# Nanobody substitutions against a Thermofilum DUF424 family protein

Target, a DUF424 family protein from Thermofilum: MPASNFLVTEGEVSLILRVHREQGYTIVAICDKELLGRTIVQGDLQLHISEEFFAGDEVDAHDVREIAERISTADSVVAFGEKACKALQRIYPSVSEAVVTVGGVPHVQVFRTLIE

Starting nanobody binder, numbered sequentially: QVQLVESGGGLVQAGDSLRLSCAASGRAFAMYPMAWFRQAPGKEREFVAAIWLNGIGIYYADSVRGRFTISKDNAKNTVNLRMNSLKSEDTAIYYCAAGLAPNILKYRDESDYDYWGQGTQVTVSS

Here is the predicted structure of the unmutated complex.
């Protein structure tokens, strides 16, 4: 058990990243690839990881430089999934304080102006 | 700044349907979670429905679930509330609200919303 995999292959850690730009505001939506199209339920809360909002580029969750570049102009970043949330935490460690779990799925939304 | 203006209220009979619209002005409409609240005379304002990021999260108060539908129309910059099977207890002023940094776990808490419309009256006669 201690000598299992210390390396994660590129294909195991795919995220989907989408940039939305409206009226001078930028939202970056990131989710674990396997979550795309799913509906997450917790009590009365229902979250749909819609292709309309999340479908976009496939990105390696460990490619910190690429993800940081893609979110550098974002006014808000919304993330669903363990891999997506951890990728954000590597770039902005304080994100760990804002992560919540909804229906067993980690989620965070951060606004750059309110955090900085 | 976000300005919110509700419309579509009116007097209807129990069992009727009605559609409220909330026109949003300002930037980044698609970024903001939006909600409807209502206030009956002499009562506290109460949560009705919320929609997060174009439908990623949708929630309803128990009293309206199955009868009301919240939706966004990004082309028109509106949030809509379609109300079916109206009852006299649905009589209230309906308010549209938007949150700049809402906590998804507090979506029903009116303190989580920063911008509010002036309201539109819905009166349901029996």
């Amino acid at each position: 058990m201690p000598a299992s995999n210390f390396l994660v292959t590129e294909g195991e850690v795919s995220l989907i990243l989408r940039v939305h730009r409206e009226q001078g505001y930028t939202i970056v939506a990131i989710c674990d690839k396997e979550l795309l199209g799913r509906t997450i339920v917790q009590g009365d809360l229902q979250l749909h990881i819609s292709e309309e909002f999340f479908a976009g580029d496939e990105v390696d969750a460990h490619d910190v430089r690429e993800i940081a570049e893609r979110i550098s102009t974002a006014d808000s970043v919304v993330a669903f999934g363990e891999k997506a949330c951890k990728a954000l935490q590597r770039i902005y460690p304080s994100v760990s304080e804002a992560v919540v779990t909804v229906g067993g799925v980690p989620h965070v939304q951060v606004f750059r102006t309110l955090i900085e | 700044q976000v300005q919110l203006v509700e419309s579509g209220g009116g007097l209807v009979q129990a069992g009727d349907s009605l559609r409220l619209s909330c026109a949003a002005s300002g930037r980044a409409f698609a970024m903001y979670p939006m909600a409807w609240f209502r206030q009956a005379p002499g009562k506290e304002r109460e949560f009705v429905a919320a929609i997060w990021l174009n439908g990623i999260g949708i929630y309803y108060a128990d009293s309206v679930r199955g009868r009301f539908t919240i939706s966004k129309d990004n082309a028109k910059n509106t949030v809509n509330l379609r109300m079916n099977s109206l009852k006299s207890e649905d009589t209230a002023i309906y308010y549209c609200a938007a949150g700049l940094a809402p906590n998804i776990l507090k979506y029903r808490d009116e303190s989580d919303y920063d911008y509010w419309g002036q309201g539109t009256q819905v009166t349901v006669s029996s």

All structures were predicted, and every outcome was calculated from them rather than measured.

## Tyrosine in place of Ile56, phenylalanine in place of Leu100

Binder Ile56 hydrogen-bonded backbone to backbone with target His48 and lay against target Phe53 and Phe54, while binder Leu100 grazed target Phe111. The calculation was indifferent, so the starting design remained the reference. Of position 56's contacts, tyrosine kept only target Phe53. Binder Phe100 stayed marginal, and binder Met31 reached target Asp75, perhaps offsetting the losses.

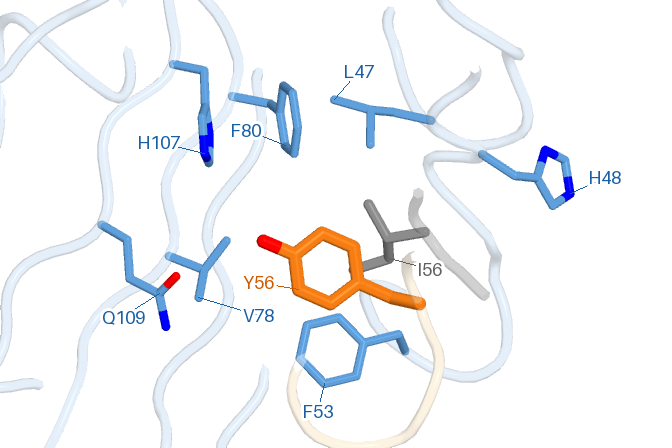
Tyrosine (orange) in place of Ile56 (gray), with target His48 and Phe53 (blue). In every panel, a dashed line is a polar contact in that particular model; only those that persist from model to model count as bonds in the text.

## Serine in place of Trp52, lysine in place of Leu53

Binder Trp52 brushed target His107 and Gln109, and binder Leu53 rested on target Val78. The calculation strongly disfavored this variant. No reliable binding arrangement emerged, possibly because a small polar group and a charge suited this partly hydrophobic surface poorly.

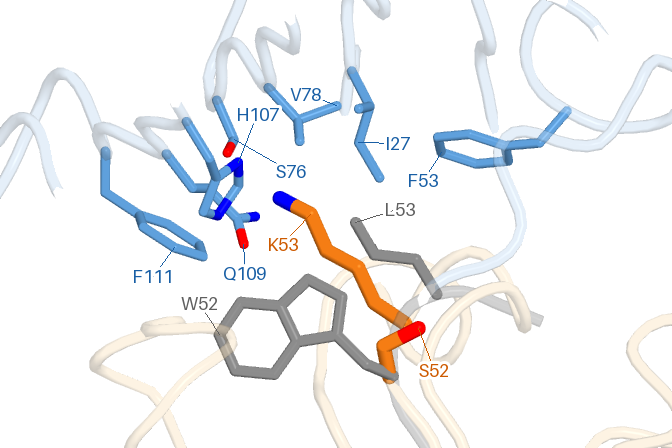
Serine in place of Trp52 and lysine in place of Leu53, overlaid on the earlier pose, with target Val78 and His107.

## Glycine in place of Ala30, alanine in place of Gly57

Binder Ala30 lightly touched target Glu22 and Ile27, as binder Gly57 did target Gln46 and Leu47. The variant was favored and became the reference. Its Gly30 had no persistent contact and its Ala57 only skimmed target Leu45 through Leu47, leaving the gain unexplained.

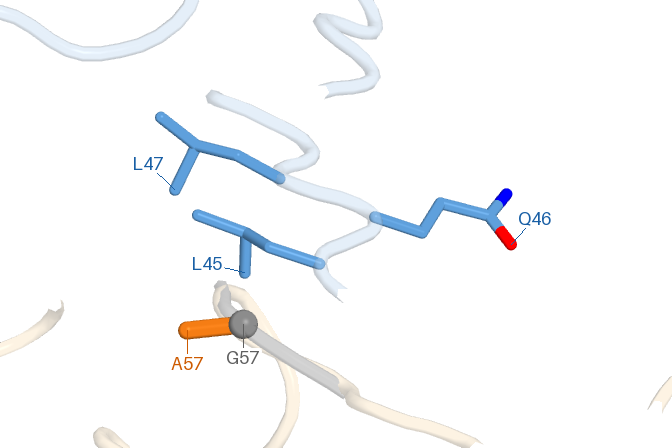
Alanine in place of Gly57, with target Leu45, Gln46 and Leu47.

## Proline in place of Ile104, serine in place of Arg108

In the binder's CDR3, Ile104 sat against target Leu47 and His107, and Arg108 formed a salt bridge with target Asp44. This pair was heavily disfavored. The binder could not be placed confidently, perhaps reflecting a proline-distorted loop, the missing charge, or both.

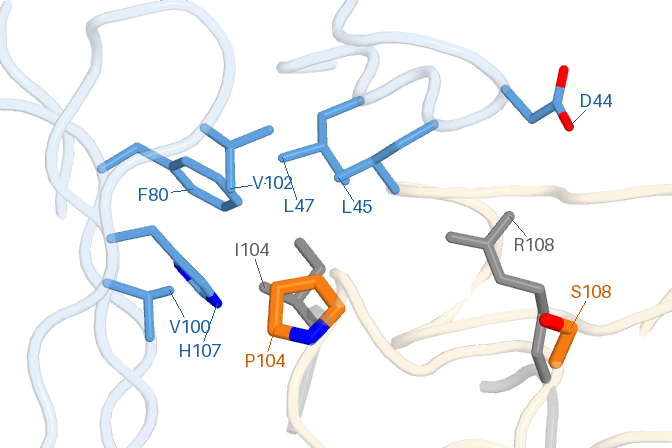
Proline in place of Ile104 and serine in place of Arg108, with target Asp44, Leu47 and His107.

## Leucine in place of Ala28, glutamate in place of Met31

Binder Ala28 and Met31 contacted target Tyr25 and Ile27, respectively. The calculation favored the pair, and both were carried forward. Binder Leu28 had no steady partner, but Glu31 lay against both target residues. Binder Trp52 and Ile104 gained packing against target His107 and Val102, respectively, so the benefit may have been indirect.

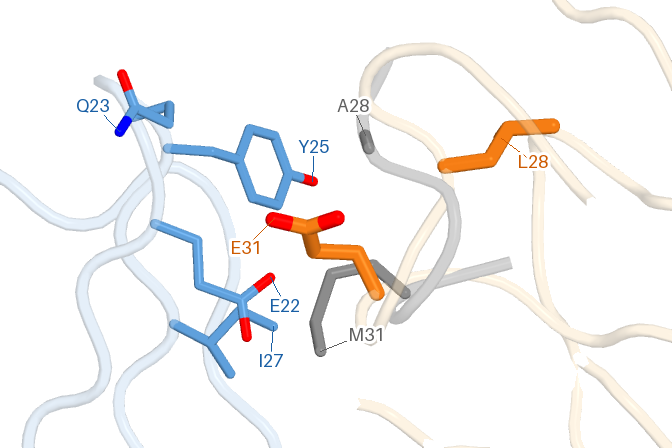
Leucine in place of Ala28 and glutamate in place of Met31, with target Tyr25 and Ile27.

## Isoleucine in place of Leu53, threonine in place of Gly55

Binder Leu53 spanned target Phe53 and Val78, while binder Gly55 grazed target His48. The variant was disfavored. Its Thr55 hydrogen-bonded to target Ser50, but its Ile53 lost target Val78, suggesting that leucine's shape mattered as well as its hydrophobicity.

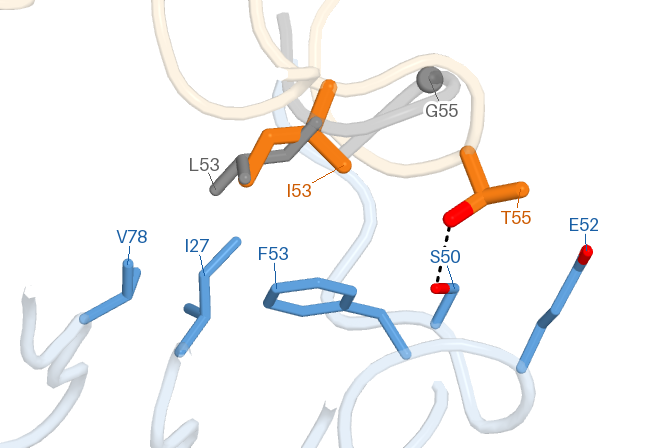
Isoleucine in place of Leu53 and threonine in place of Gly55, with target Ser50, Phe53 and Val78.

## Phenylalanine in place of Ile56, proline in place of Arg108

Binder Ile56 bonded to the backbone of target His48 and nestled among target Phe53, Phe54 and Phe80. Binder Arg108 paired with target Asp44. The calculation strongly disfavored the variant and gave no dependable complex. Crowding of the aromatic patch, salt-bridge loss or proline's rigidity could each have contributed.

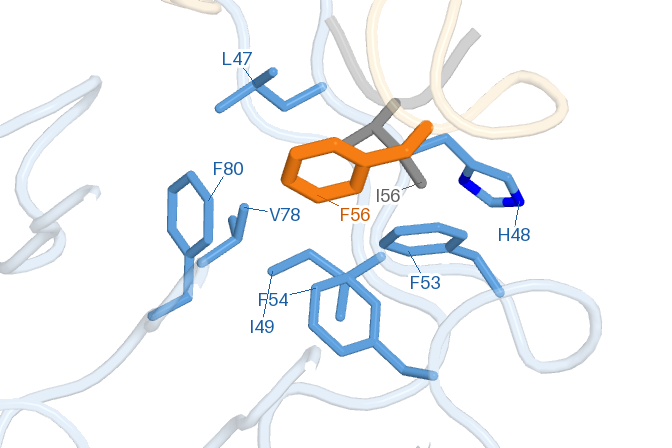
Phenylalanine in place of Ile56, with target Phe53, Phe54 and Phe80.

## Threonine in place of Leu28, lysine in place of Pro33

Neither original binder residue touched the target consistently. Favored by the calculation, this variant became the reference. Its Thr28 only brushed target Gln23, and its Lys33 found no lasting partner. Binder Trp52, Leu100 and Asn103 gained packing against target Val78, Phe111 and Val100, respectively. That may have outweighed losing binder Arg65's salt bridge to target Asp44 and binder Pro102's packing against target Phe111.

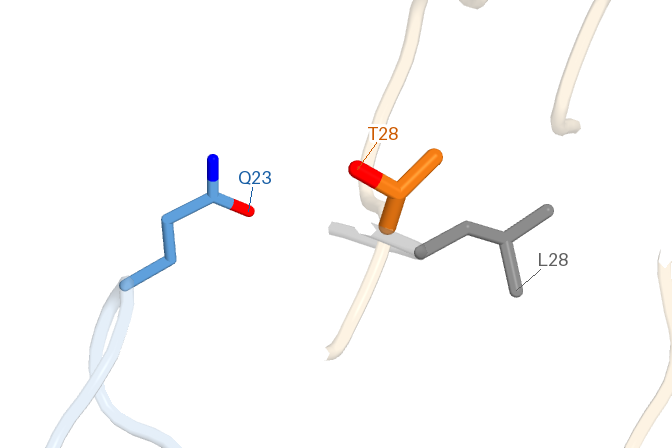
Threonine in place of Leu28, with target Gln23.

## Alanine in place of Thr28, leucine in place of Glu31

Binder Thr28 grazed target Gln23. Binder Glu31 hydrogen-bonded to target Tyr25 and Ser76 and leaned on target Tyr25 and Ile27. The calculation had no preference, and the reference stood. Leucine kept the packing without the hydrogen bonds, while alanine's contact with target Tyr25 possibly compensated.

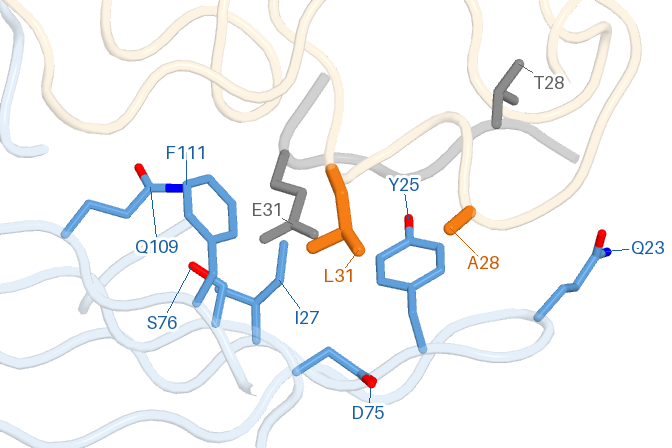
Alanine in place of Thr28 and leucine in place of Glu31, with target Tyr25 and Ile27.

## Histidine in place of Tyr59, leucine in place of Ala101

Binder Tyr59 covered target Asp44 and Leu45, and binder Ala101 skimmed target Gln109 and Phe111. The variant was sharply disfavored. Histidine retained only target Leu45, and leucine made no stable contact. Binder Tyr60 lost its backbone bond to target Asp44, and binder Asn103 and Leu105 left target Val100, suggesting that both regions had loosened despite a new hydrogen bond from binder Trp52 to target Gln109.

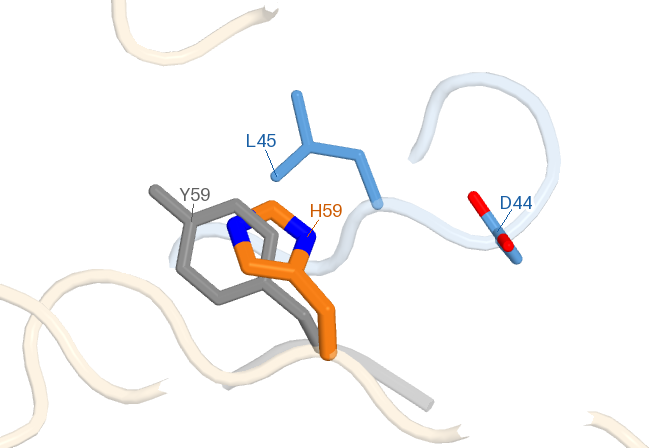
Histidine in place of Tyr59, with target Asp44 and Leu45.

## Valine in place of Ile56, threonine in place of Pro102

Binder Ile56 engaged target His48, Phe53 and Phe54, while binder Pro102 scarcely met target Gln109 and Phe111. The calculation favored this variant, making it the reference. Valine kept the backbone bond and packing and added target Phe80, whereas threonine had no steady contact. Binder Arg27 and Phe29 gained contacts with target Gln23, and the latter with target His20, although binder Glu31 and Leu100 lost some. The smaller side chain or a freer CDR3 may have let the binder reseat.

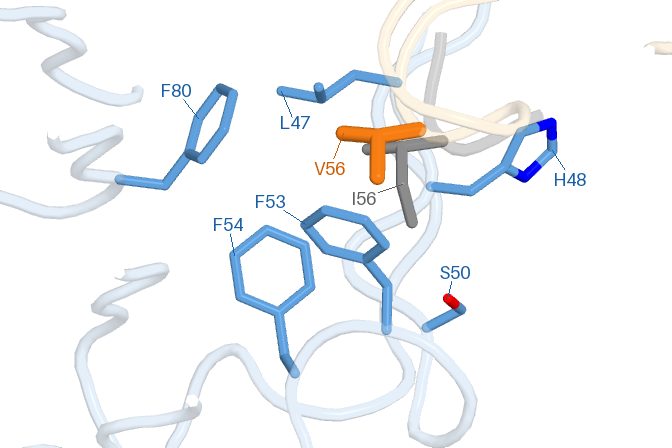
Valine in place of Ile56, with target His48, Phe53, Phe54 and Phe80.

## Serine in place of Phe29, lysine in place of Arg108

Binder Phe29 lay across target His20, Glu22, Gln23, Tyr25 and Ile27, and binder Arg108 bridged to target Asp44. This pair was strongly disfavored. Lysine preserved the salt bridge, but serine made only glancing contacts, so losing the aromatic ring seemed the likelier cause.

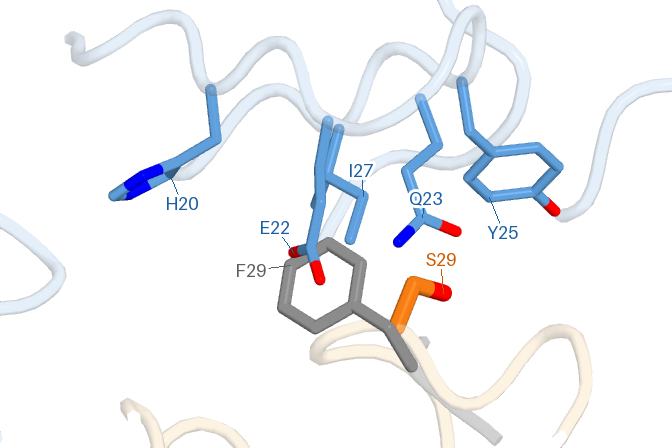
Serine in place of Phe29, with target His20, Glu22, Gln23, Tyr25 and Ile27.

## Lysine in place of Gly30, asparagine in place of Tyr107

Binder Gly30 brushed target Tyr25 and Ile27, while binder Tyr107 both hydrogen-bonded to and rested against target Asp44. The calculation disfavored the variant. Asparagine kept only the hydrogen bond. Lysine reached target Glu22 and Phe53, perhaps displacing binder Phe29, which lost target His20 and Glu22.

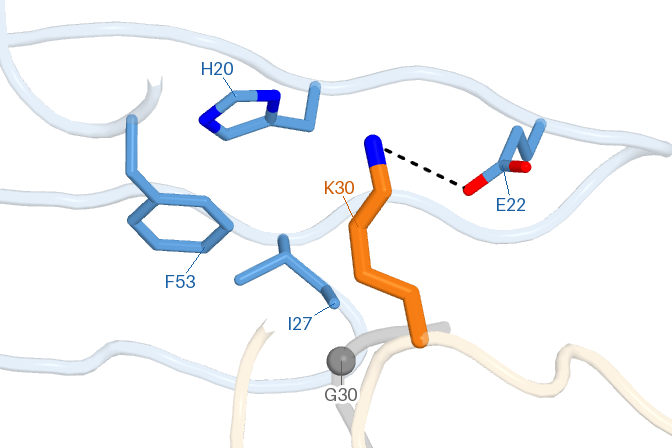
Lysine in place of Gly30, with target Glu22 and Phe53 and the old binder overlaid on the new pose.

## Valine in place of Leu53, serine in place of Gly55

Binder Leu53 contacted target Phe53 and Val78, and binder Gly55 just reached target His48. The variant was disfavored. Valine merely grazed target Gln109, serine had no regular partner, and several CDR1 contacts disappeared. As with isoleucine, branching near the backbone may have fitted position 53 poorly, though both variants also removed the binder's flexible Gly55.

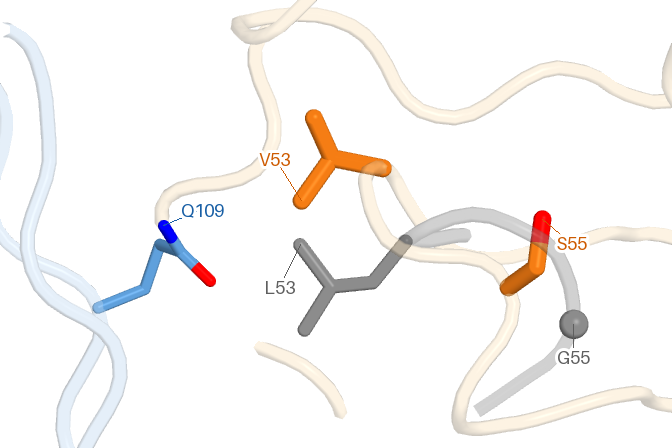
Valine in place of Leu53 and serine in place of Gly55, with target Gln109 and the old binder overlaid on the new pose.

## Leucine in place of Glu31, leucine in place of Ile58

Binder Glu31 touched target Tyr25. Binder Ile58 paired its backbone with target Gln46 and lay against target His48. Neither favored nor disfavored, the variant was not retained. Its Leu58 preserved both interactions. Its Leu31 added target Phe111 and Leu114, possibly balanced by binder Phe29 losing packing against target Gln23 and Tyr25.

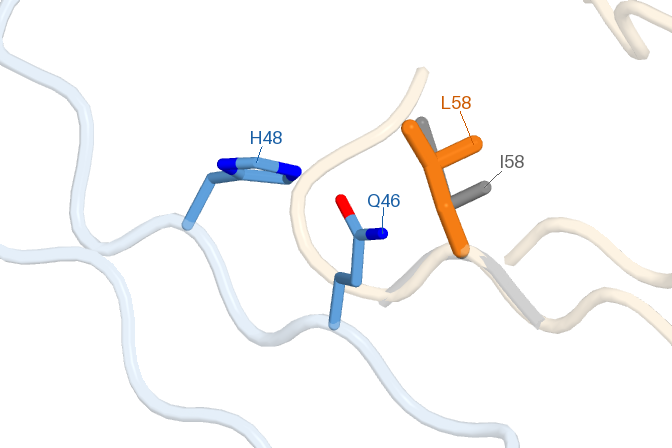
Leucine in place of Ile58, with target Gln46 and His48.

## Glutamine in place of Glu31, histidine in place of Tyr107

Binder Glu31 met target Tyr25, and binder Tyr107 packed and hydrogen-bonded with target Asp44. The result was essentially unchanged, and the reference stayed. Both replacements reproduced those contacts, suggesting that position 31 needed no charge and position 107 accepted another polar ring.

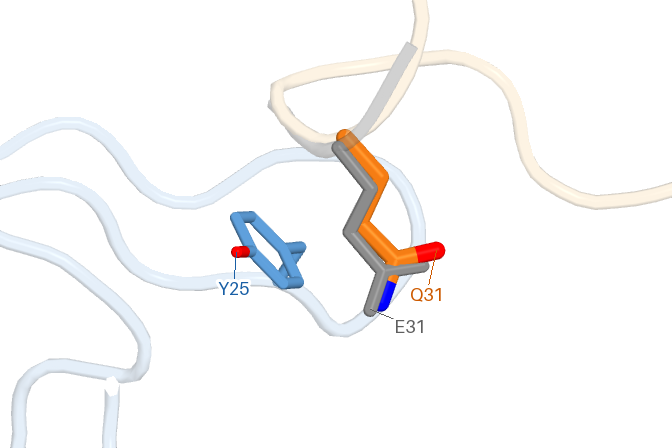
Glutamine in place of Glu31, with target Tyr25.

## Isoleucine in place of Val56, glycine in place of Ala57

Binder Val56 engaged target His48, Phe53, Phe54 and Phe80, while binder Ala57 skimmed target Leu45 and Gln46. The calculation strongly disfavored restoring these starting residues. Neither Ile56 nor Ile104 of the binder packed against target Phe80, and some CDR1 contacts vanished. Glycine still made only light contact. Extra bulk beside a more flexible backbone may have shifted the fit.

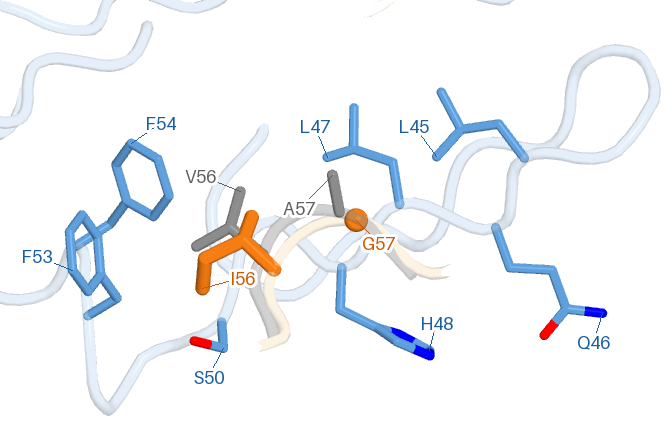
Isoleucine in place of Val56 and glycine in place of Ala57, with target Gln46, His48 and Phe53.

## Isoleucine in place of Val56, histidine in place of Ile58

Binder Val56 occupied the target's phenylalanine patch, and binder Ile58 contacted target Gln46 and His48. This variant was disfavored. The backbone bonds survived, but histidine did not pack against target His48. Binder positions 56 and 104 again lost target Phe80, consistent with valine fitting better here, although no variant isolated that substitution.

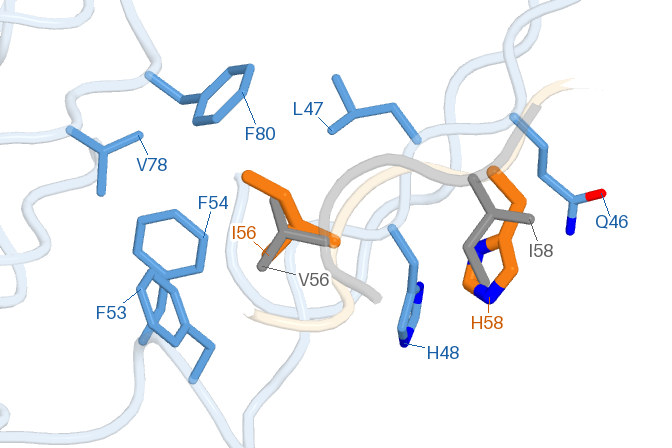
Isoleucine in place of Val56 and histidine in place of Ile58, with target Gln46, His48 and Phe80.

## The resulting design and the target's preferences

The best design carried Thr28, Gly30, Glu31, Lys33, Val56, Ala57 and Thr102. The calculation strongly favored it over the start, and its interface was confidently predicted.

Final nanobody: QVQLVESGGGLVQAGDSLRLSCAASGRTFGEYKMAWFRQAPGKEREFVAAIWLNGVAIYYADSVRGRFTISKDNAKNTVNLRMNSLKSEDTAIYYCAAGLATNILKYRDESDYDYWGQGTQVTVSS

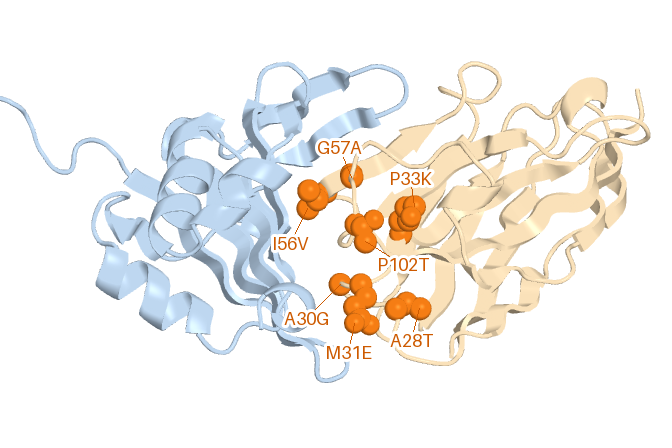
The final complex, with the target pale blue, the binder pale orange and side chains differing from the start as orange spheres.

Because substitutions came in pairs, preferences at single positions remained inferences. The predictions favored an aromatic ring at binder position 29, spread over the target's His20 to Ile27 segment. Around target Phe53, Phe54, Val78 and Phe80, they favored closely fitted hydrophobic binder residues: Trp52, Leu53, a compact Val56 and Ile104. Binder positions 56, 58 and 60 paired their backbones with target His48, Gln46 and Asp44. That aspartate was best met by positive charge at binder position 108, tyrosine at 59 and a hydrogen-bonding ring at 107. Binder position 31 tolerated varied chemistry.

Variants that shrank binder Phe29, Trp52 or Tyr59, replaced Leu53 and Gly55, enlarged Gly30 or Ala101, returned Val56 to isoleucine, or put proline at 104 or 108 were all predicted to bind less well.